A phenylalanine on a loop near the end of the chain stands out in this site on a toxin from Eggerthella sinensis. Around it lie hydrophobic side chains, a pair of prolines and several positive charges, all faced by the second and third helices of an 87-residue minibinder.

Target sequence, possibly one domain of the toxin: MAEIKVHPRVHRRHPEIDDEDVRSAWRNAIRFVLRQLNEKDHYLVIGQGASGRVIEIVAAREDNGSVLVFHAMTPPSKKTLKELGFIRR

Starting binder: NEEEELLREALRIVREMQREVARRVKGESGRIAAQFMGFLKGILLQILRDPDLDLREKRRRAKRQLRNMREYVRRVVEEEEEEEEEQ

Every structure here is a computed model, and every binding outcome is a prediction drawn from such models, not a measurement. Each round edits the reference, meaning the best design so far, and is compared with it.

## Round 1: Positions 35 and 75

Problem: What does Gln35Met/Arg75Lys do to the starting binder?

Solution: Predicted binding is greatly reduced, and the variant cannot be placed reliably. In the reference, binder Gln35 (helix 2) lies against target Phe86 and hydrogen-bonds to the Arg88 backbone, while binder Arg75 (helix 3) rests on target Pro75. Methionine lacks glutamine's amide, and lysine lacks arginine's flat tip. Either loss could matter.

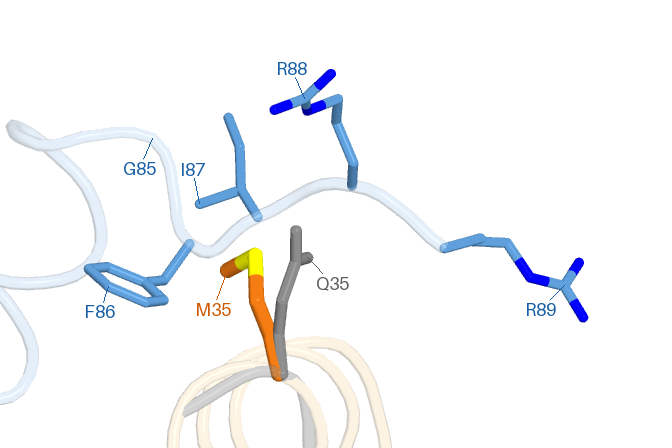
Gln35Met near target Phe86 and Arg88, overlaid on the reference pose, with the old side chain gray, the new one orange and target residues blue. Here and below, any dashes link polar atoms that lie close in one sampled model; the text counts only contacts that most of the models share.

## Round 2: Position 72

Problem: How does Tyr72Phe compare?

Solution: It ranks far worse, with no dependable bound arrangement. Binder Tyr72, on helix 3, sits against target Pro75 and Leu81. Phenylalanine removes only the hydroxyl, which has no modelled hydrogen bond to the target, so the contacts leave this large drop unexplained.

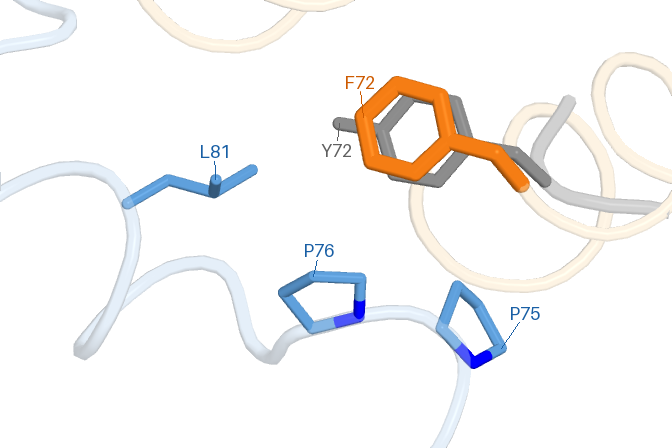
Tyr72Phe beside target Pro75, Pro76 and Leu81.

## Round 3: Position 72 again

Problem: What happens with Tyr72Leu?

Solution: This variant is predicted to bind much worse, and its placement is uncertain. Leucine offers target Pro75 and Leu81 a shorter, branched hydrophobic group. With phenylalanine also faring poorly, the position seems to need tyrosine's full shape or hydroxyl as well as a nonpolar surface.

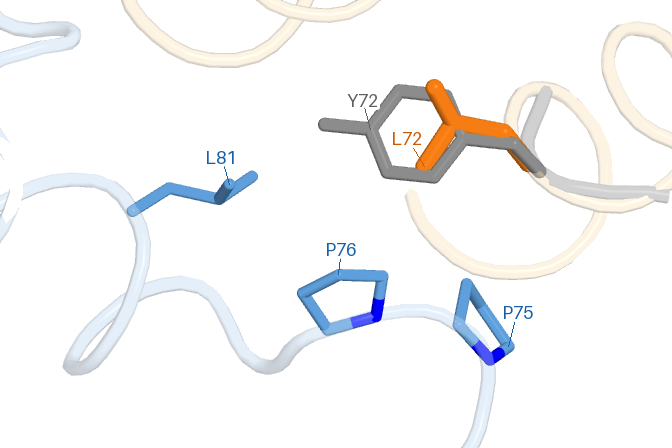
Tyr72Leu overlaid on the reference pose, near target Pro75, Pro76 and Leu81.

## Round 4: Positions 43 and 64

Problem: What is the effect of Ile43Thr/Arg64His?

Solution: The pair is predicted to be strongly deleterious, leaving the binding mode unresolved. Binder Ile43 (helix 2) only grazes target Gln48 and Val54, while binder Arg64 (helix 3) lies along target Ser51 and hydrogen-bonds to its backbone. Histidine may fall short of that loop, or the polar threonine may disturb the binder's own packing.

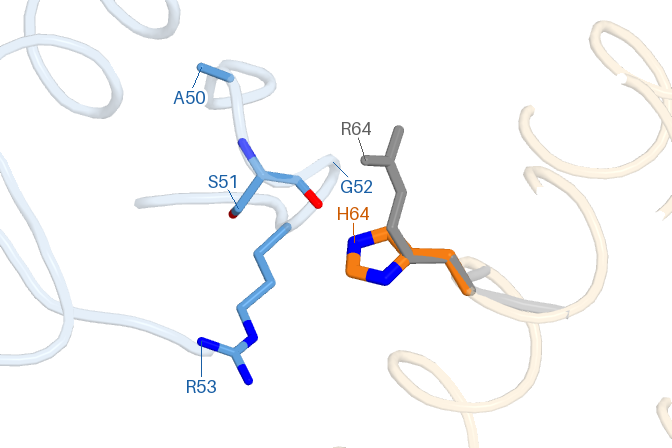
Arg64His overlaid on the reference pose, beside target Ala50 through Arg53.

## Round 5: Positions 31 and 72

Problem: Where does Arg31Lys/Tyr72Asn rank?

Solution: It ranks far worse than the reference and yields no trustworthy complex. Binder Arg31 (helix 2) lies against target Arg89, and lysine keeps its charge. Asparagine at 72 removes the ring that meets target Pro75 and Leu81. That fits the earlier results at 72, though a lysine effect cannot be excluded.

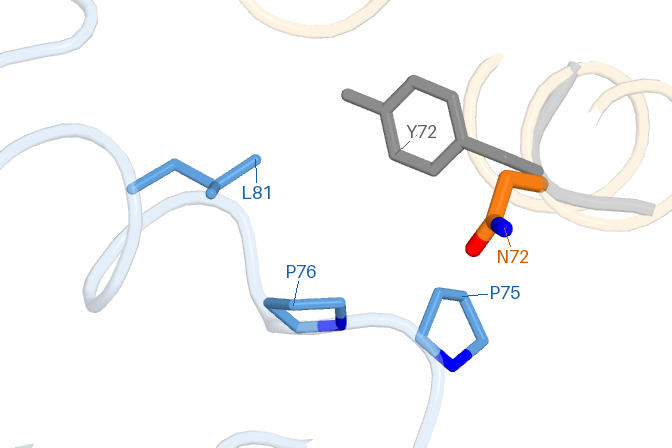
Tyr72Asn overlaid on the reference pose, near target Pro75, Pro76 and Leu81.

## Round 6: Positions 29 and 83

Problem: How does Ser29Asp/Glu83Trp fare?

Solution: Predicted binding is sharply reduced, with no clear fit to the target. Both original residues engage target Lys78: binder Ser29 (helix 2) by a hydrogen bond, and binder Glu83 (helix 3) by a salt bridge. Aspartate could in principle pair with the lysine, but tryptophan cannot form the bridge. The two effects are not separated.

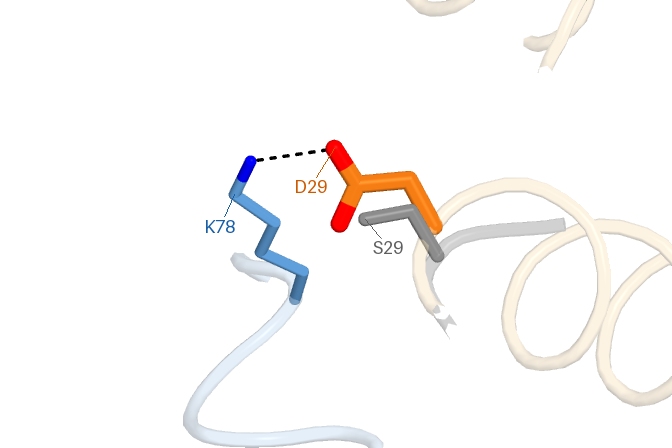
Ser29Asp next to target Lys78.

## Round 7: Positions 29 and 71

Problem: What follows from Ser29Arg/Glu71Tyr?

Solution: The design is predicted to bind far worse, and its position on the target is doubtful. Arginine brings a positive charge to serine's place near target Lys78. Tyrosine removes the acid with which binder Glu71 (helix 3) pairs with target Arg53. Both edits plausibly weaken the charge match.

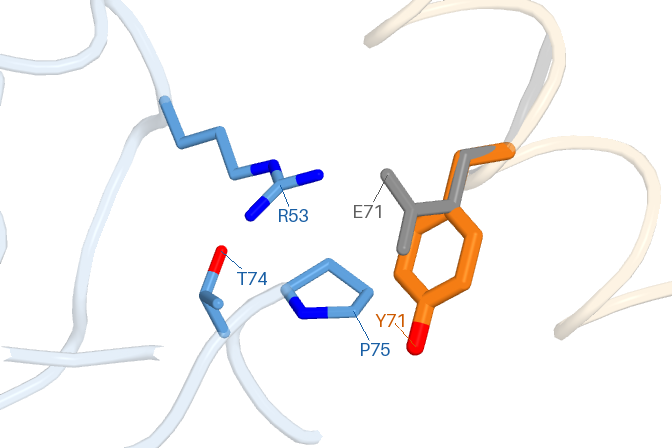
Glu71Tyr overlaid on the reference pose, near target Arg53, Thr74 and Pro75.

## Round 8: Positions 39 and 43

Problem: What does Phe39Trp/Ile43Ala do?

Solution: It ranks much worse, and modelling gives no secure placement. Binder Phe39 (helix 2) nestles against target Ile30 and Phe86, with Ile43 a turn away at the interface's edge. Tryptophan may crowd this patch, while alanine may leave a gap.

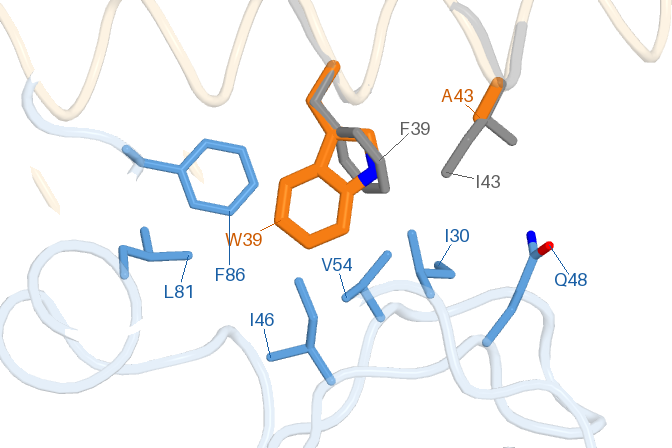
Phe39Trp/Ile43Ala overlaid on the reference pose, near target Ile30, Gln48, Val54 and Phe86.

## Round 9: Positions 32 and 64

Problem: How does the binder respond to Ile32Thr/Arg64Leu?

Solution: Predicted binding is heavily reduced, and the bound geometry is uncertain. Binder Ile32 (helix 2) is tucked among target Lys78, Leu81, Lys82, Phe86 and Ile87, where threonine would bring a hydroxyl into largely nonpolar packing. Leucine's side chain cannot reproduce the hydrogen bond from binder Arg64 to target Ser51. Either could account for the drop.

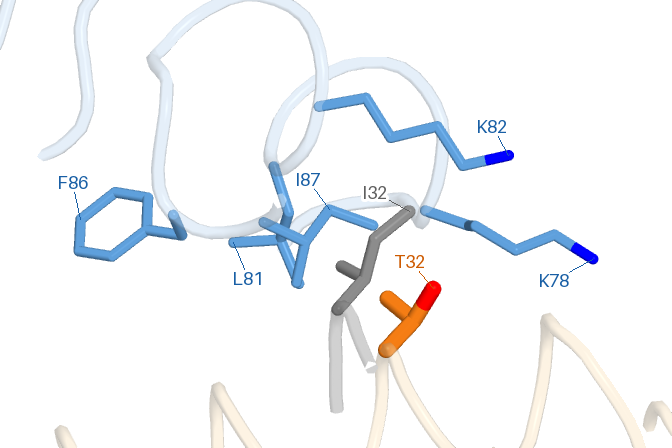
Ile32Thr among target Lys78, Leu81, Lys82, Phe86 and Ile87.

## Round 10: Positions 28 and 71

Problem: What is predicted for Glu28Arg/Glu71Ser?

Solution: The edits are predicted to be highly deleterious, with no convincing complex. They remove the acids from two salt bridges, binder Glu28 (helix 2) with target Lys82 and binder Glu71 with target Arg53. Arginine at 28 may also repel the lysine.

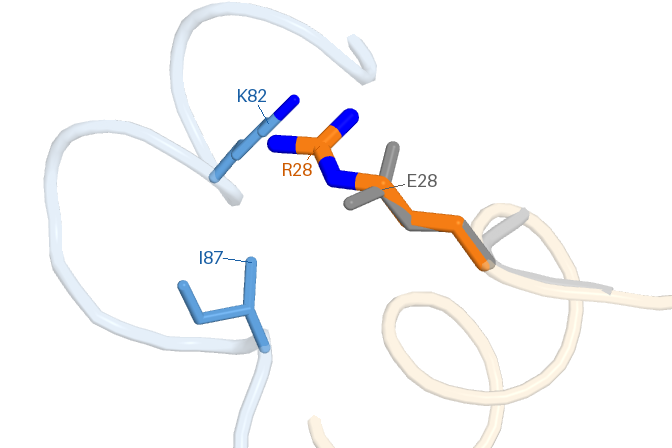
Glu28Arg overlaid on the reference pose, beside target Lys82 and Ile87.

## Round 11: Positions 31 and 39

Problem: How does Arg31Ala/Phe39Trp compare?

Solution: It ranks far worse and cannot be positioned with any certainty. Alanine removes the long side chain that meets target Arg89, and tryptophan adds bulk by target Ile30 and Phe86. Both tryptophan variants at 39 fare badly, suggesting limited room, although each carries another edit. The starting binder remains the reference.

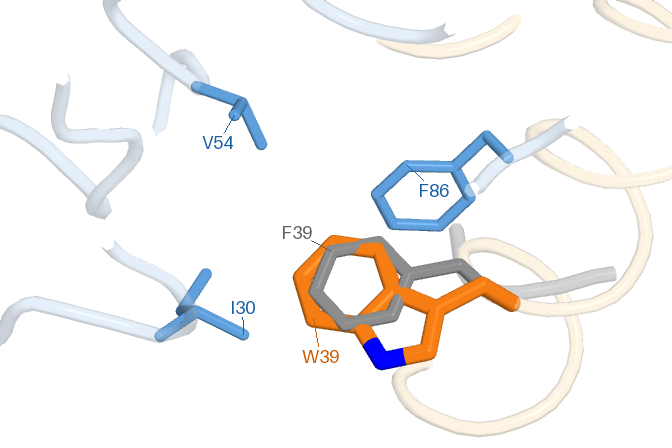
Phe39Trp near target Ile30, Val54 and Phe86.

## Round 12: Positions 31 and 35

Problem: What comes of Arg31Glu/Gln35Asn?

Solution: Predicted binding is improved, and this design becomes the reference. Binder residue 31 leaves target Arg89 to lie against Ile87 and hydrogen-bond to the Arg88 backbone. The shorter Asn35 stays against target Phe86 and shifts its hydrogen bond from the backbone of Arg88 to that of Phe86. Both residues now hold the loop's main chain, and an acid probably suits its arginines. The credit belongs to the pair.

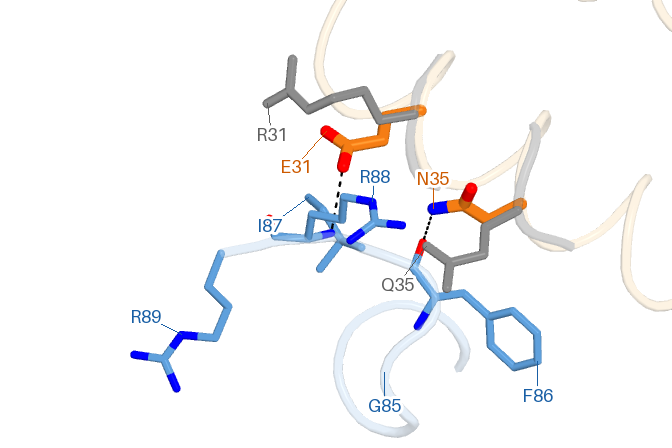
Arg31Glu/Gln35Asn along target Gly85 through Arg89.

## Round 13: Position 31

Problem: What does Glu31Asp change?

Solution: The variant is predicted to bind worse, so Glu31 stays. Aspartate only brushes target Phe86 and Arg88, losing both the Ile87 contact and the backbone hydrogen bond. Since the charge is the same, glutamate's extra carbon apparently supplies the necessary reach.

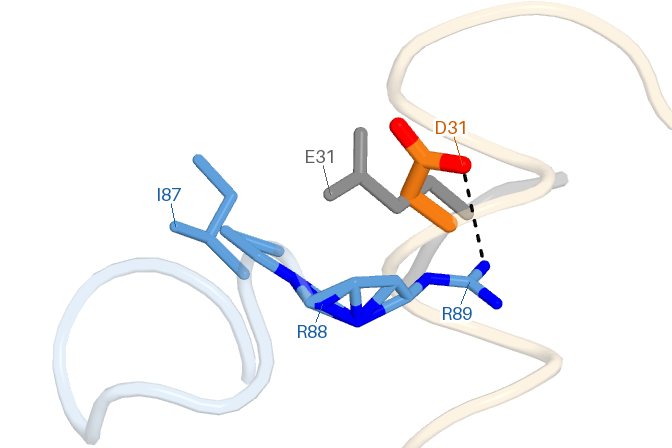
Glu31Asp beside target Ile87, Arg88 and Arg89.

## Round 14: Position 71

Problem: What is the result of Glu71Ala?

Solution: Predicted binding is reduced, and the edit is dropped. The salt bridge to target Arg53 disappears, and alanine makes no lasting contact in its place. This single edit supports a role for the acid, which rounds 7 and 10 could only suggest.

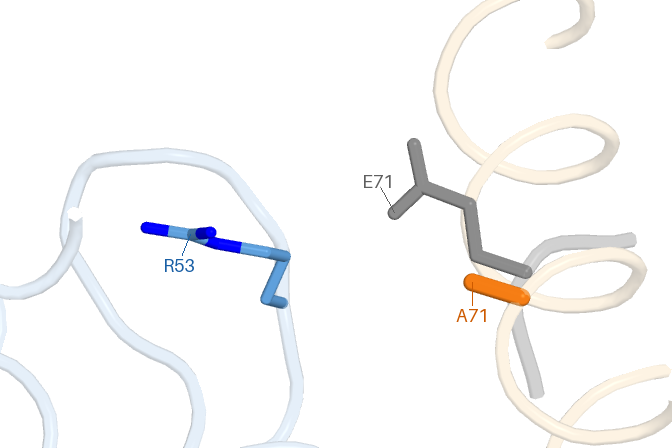
Glu71Ala opposite target Arg53.

## Round 15: Position 68

Problem: How does Asn68Phe fare?

Solution: It is predicted to be beneficial and joins the reference. Binder Asn68 (helix 3) merely skims target Ser51, Gly52 and Arg53, whereas phenylalanine settles against Arg53, Val54 and Pro75. Binder Glu71 also gains contact with target Pro75. The ring likely fills underused space lined by nonpolar groups and the arginine's long side chain.

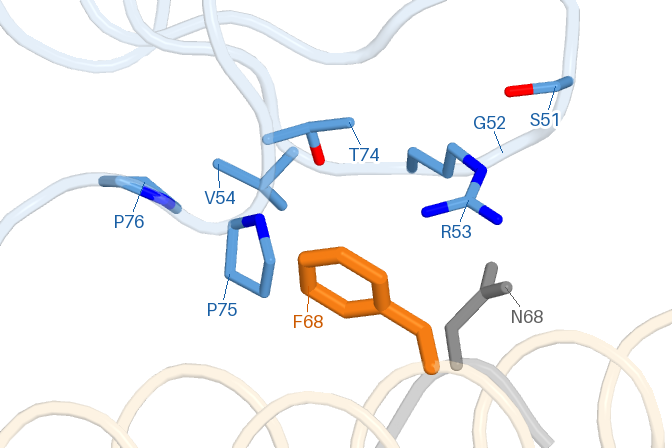
Asn68Phe near target Arg53, Val54 and Pro75.

## Round 16: Positions 39 and 75

Problem: Where does Phe39Leu/Arg75Gln rank?

Solution: It ranks better, and both edits are kept. Leucine preserves the contacts with target Ile30 and Phe86. Binder Gln75 retains the hydrogen bond that the current reference's arginine makes to the target Pro76 backbone, and adds contact with target Pro75. Binder Leu40 now meets target Val54, while binder Ile32 loses target Ile87. Less bulk at 39 may let the helix settle, and less positive charge may suit the site, but neither edit is tested alone.

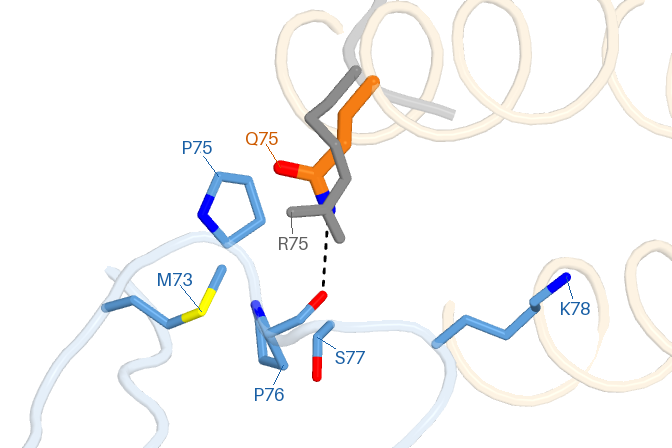
Arg75Gln beside target Pro75, Pro76 and Lys78.

## What the target wants

The best design carries Arg31Glu/Gln35Asn/Phe39Leu/Asn68Phe/Arg75Gln. It is predicted to bind far better than the start, with a confidently modelled interface.

Final binder: NEEEELLREALRIVREMQREVARRVKGESGEIAANFMGLLKGILLQILRDPDLDLREKRRRAKRQLRFMREYVRQVVEEEEEEEEEQ

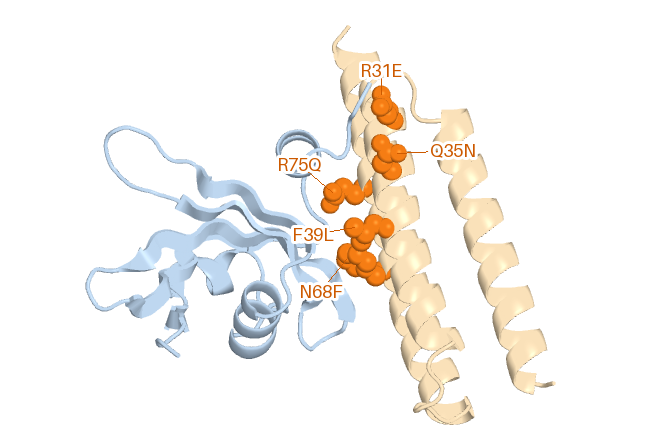
The final complex, with the target pale blue, the binder pale orange and side chains that differ from the start as orange spheres.

The predictions favor a hydrophobic center, with binder Ile32, Phe36, Leu39 and Leu40 covering the patch around target Val54, Leu81 and Phe86, though none of these is edited alone. Beside target Pro75, they favor an aromatic ring at binder position 68 and specifically tyrosine at 72.

Around that center, the models favor acids facing the target's positive charges: binder Glu71 for Arg53 and, on less direct evidence, Glu28 for Lys82 and Glu83 for Lys78, which binder Ser29 also engages. Exposed target backbone is met by polar side chains of suitable length: binder Glu31 for Arg88, Asn35 for Phe86, Arg64 for Ser51 and Gln75 for Pro76.

The predictions argue most clearly against replacing Tyr72, shortening Glu31 or removing the acid at 71. Paired edits also caution against tryptophan at 39, positive charges at 28 or 29, threonine at 32, and replacing Ile43 or Arg64.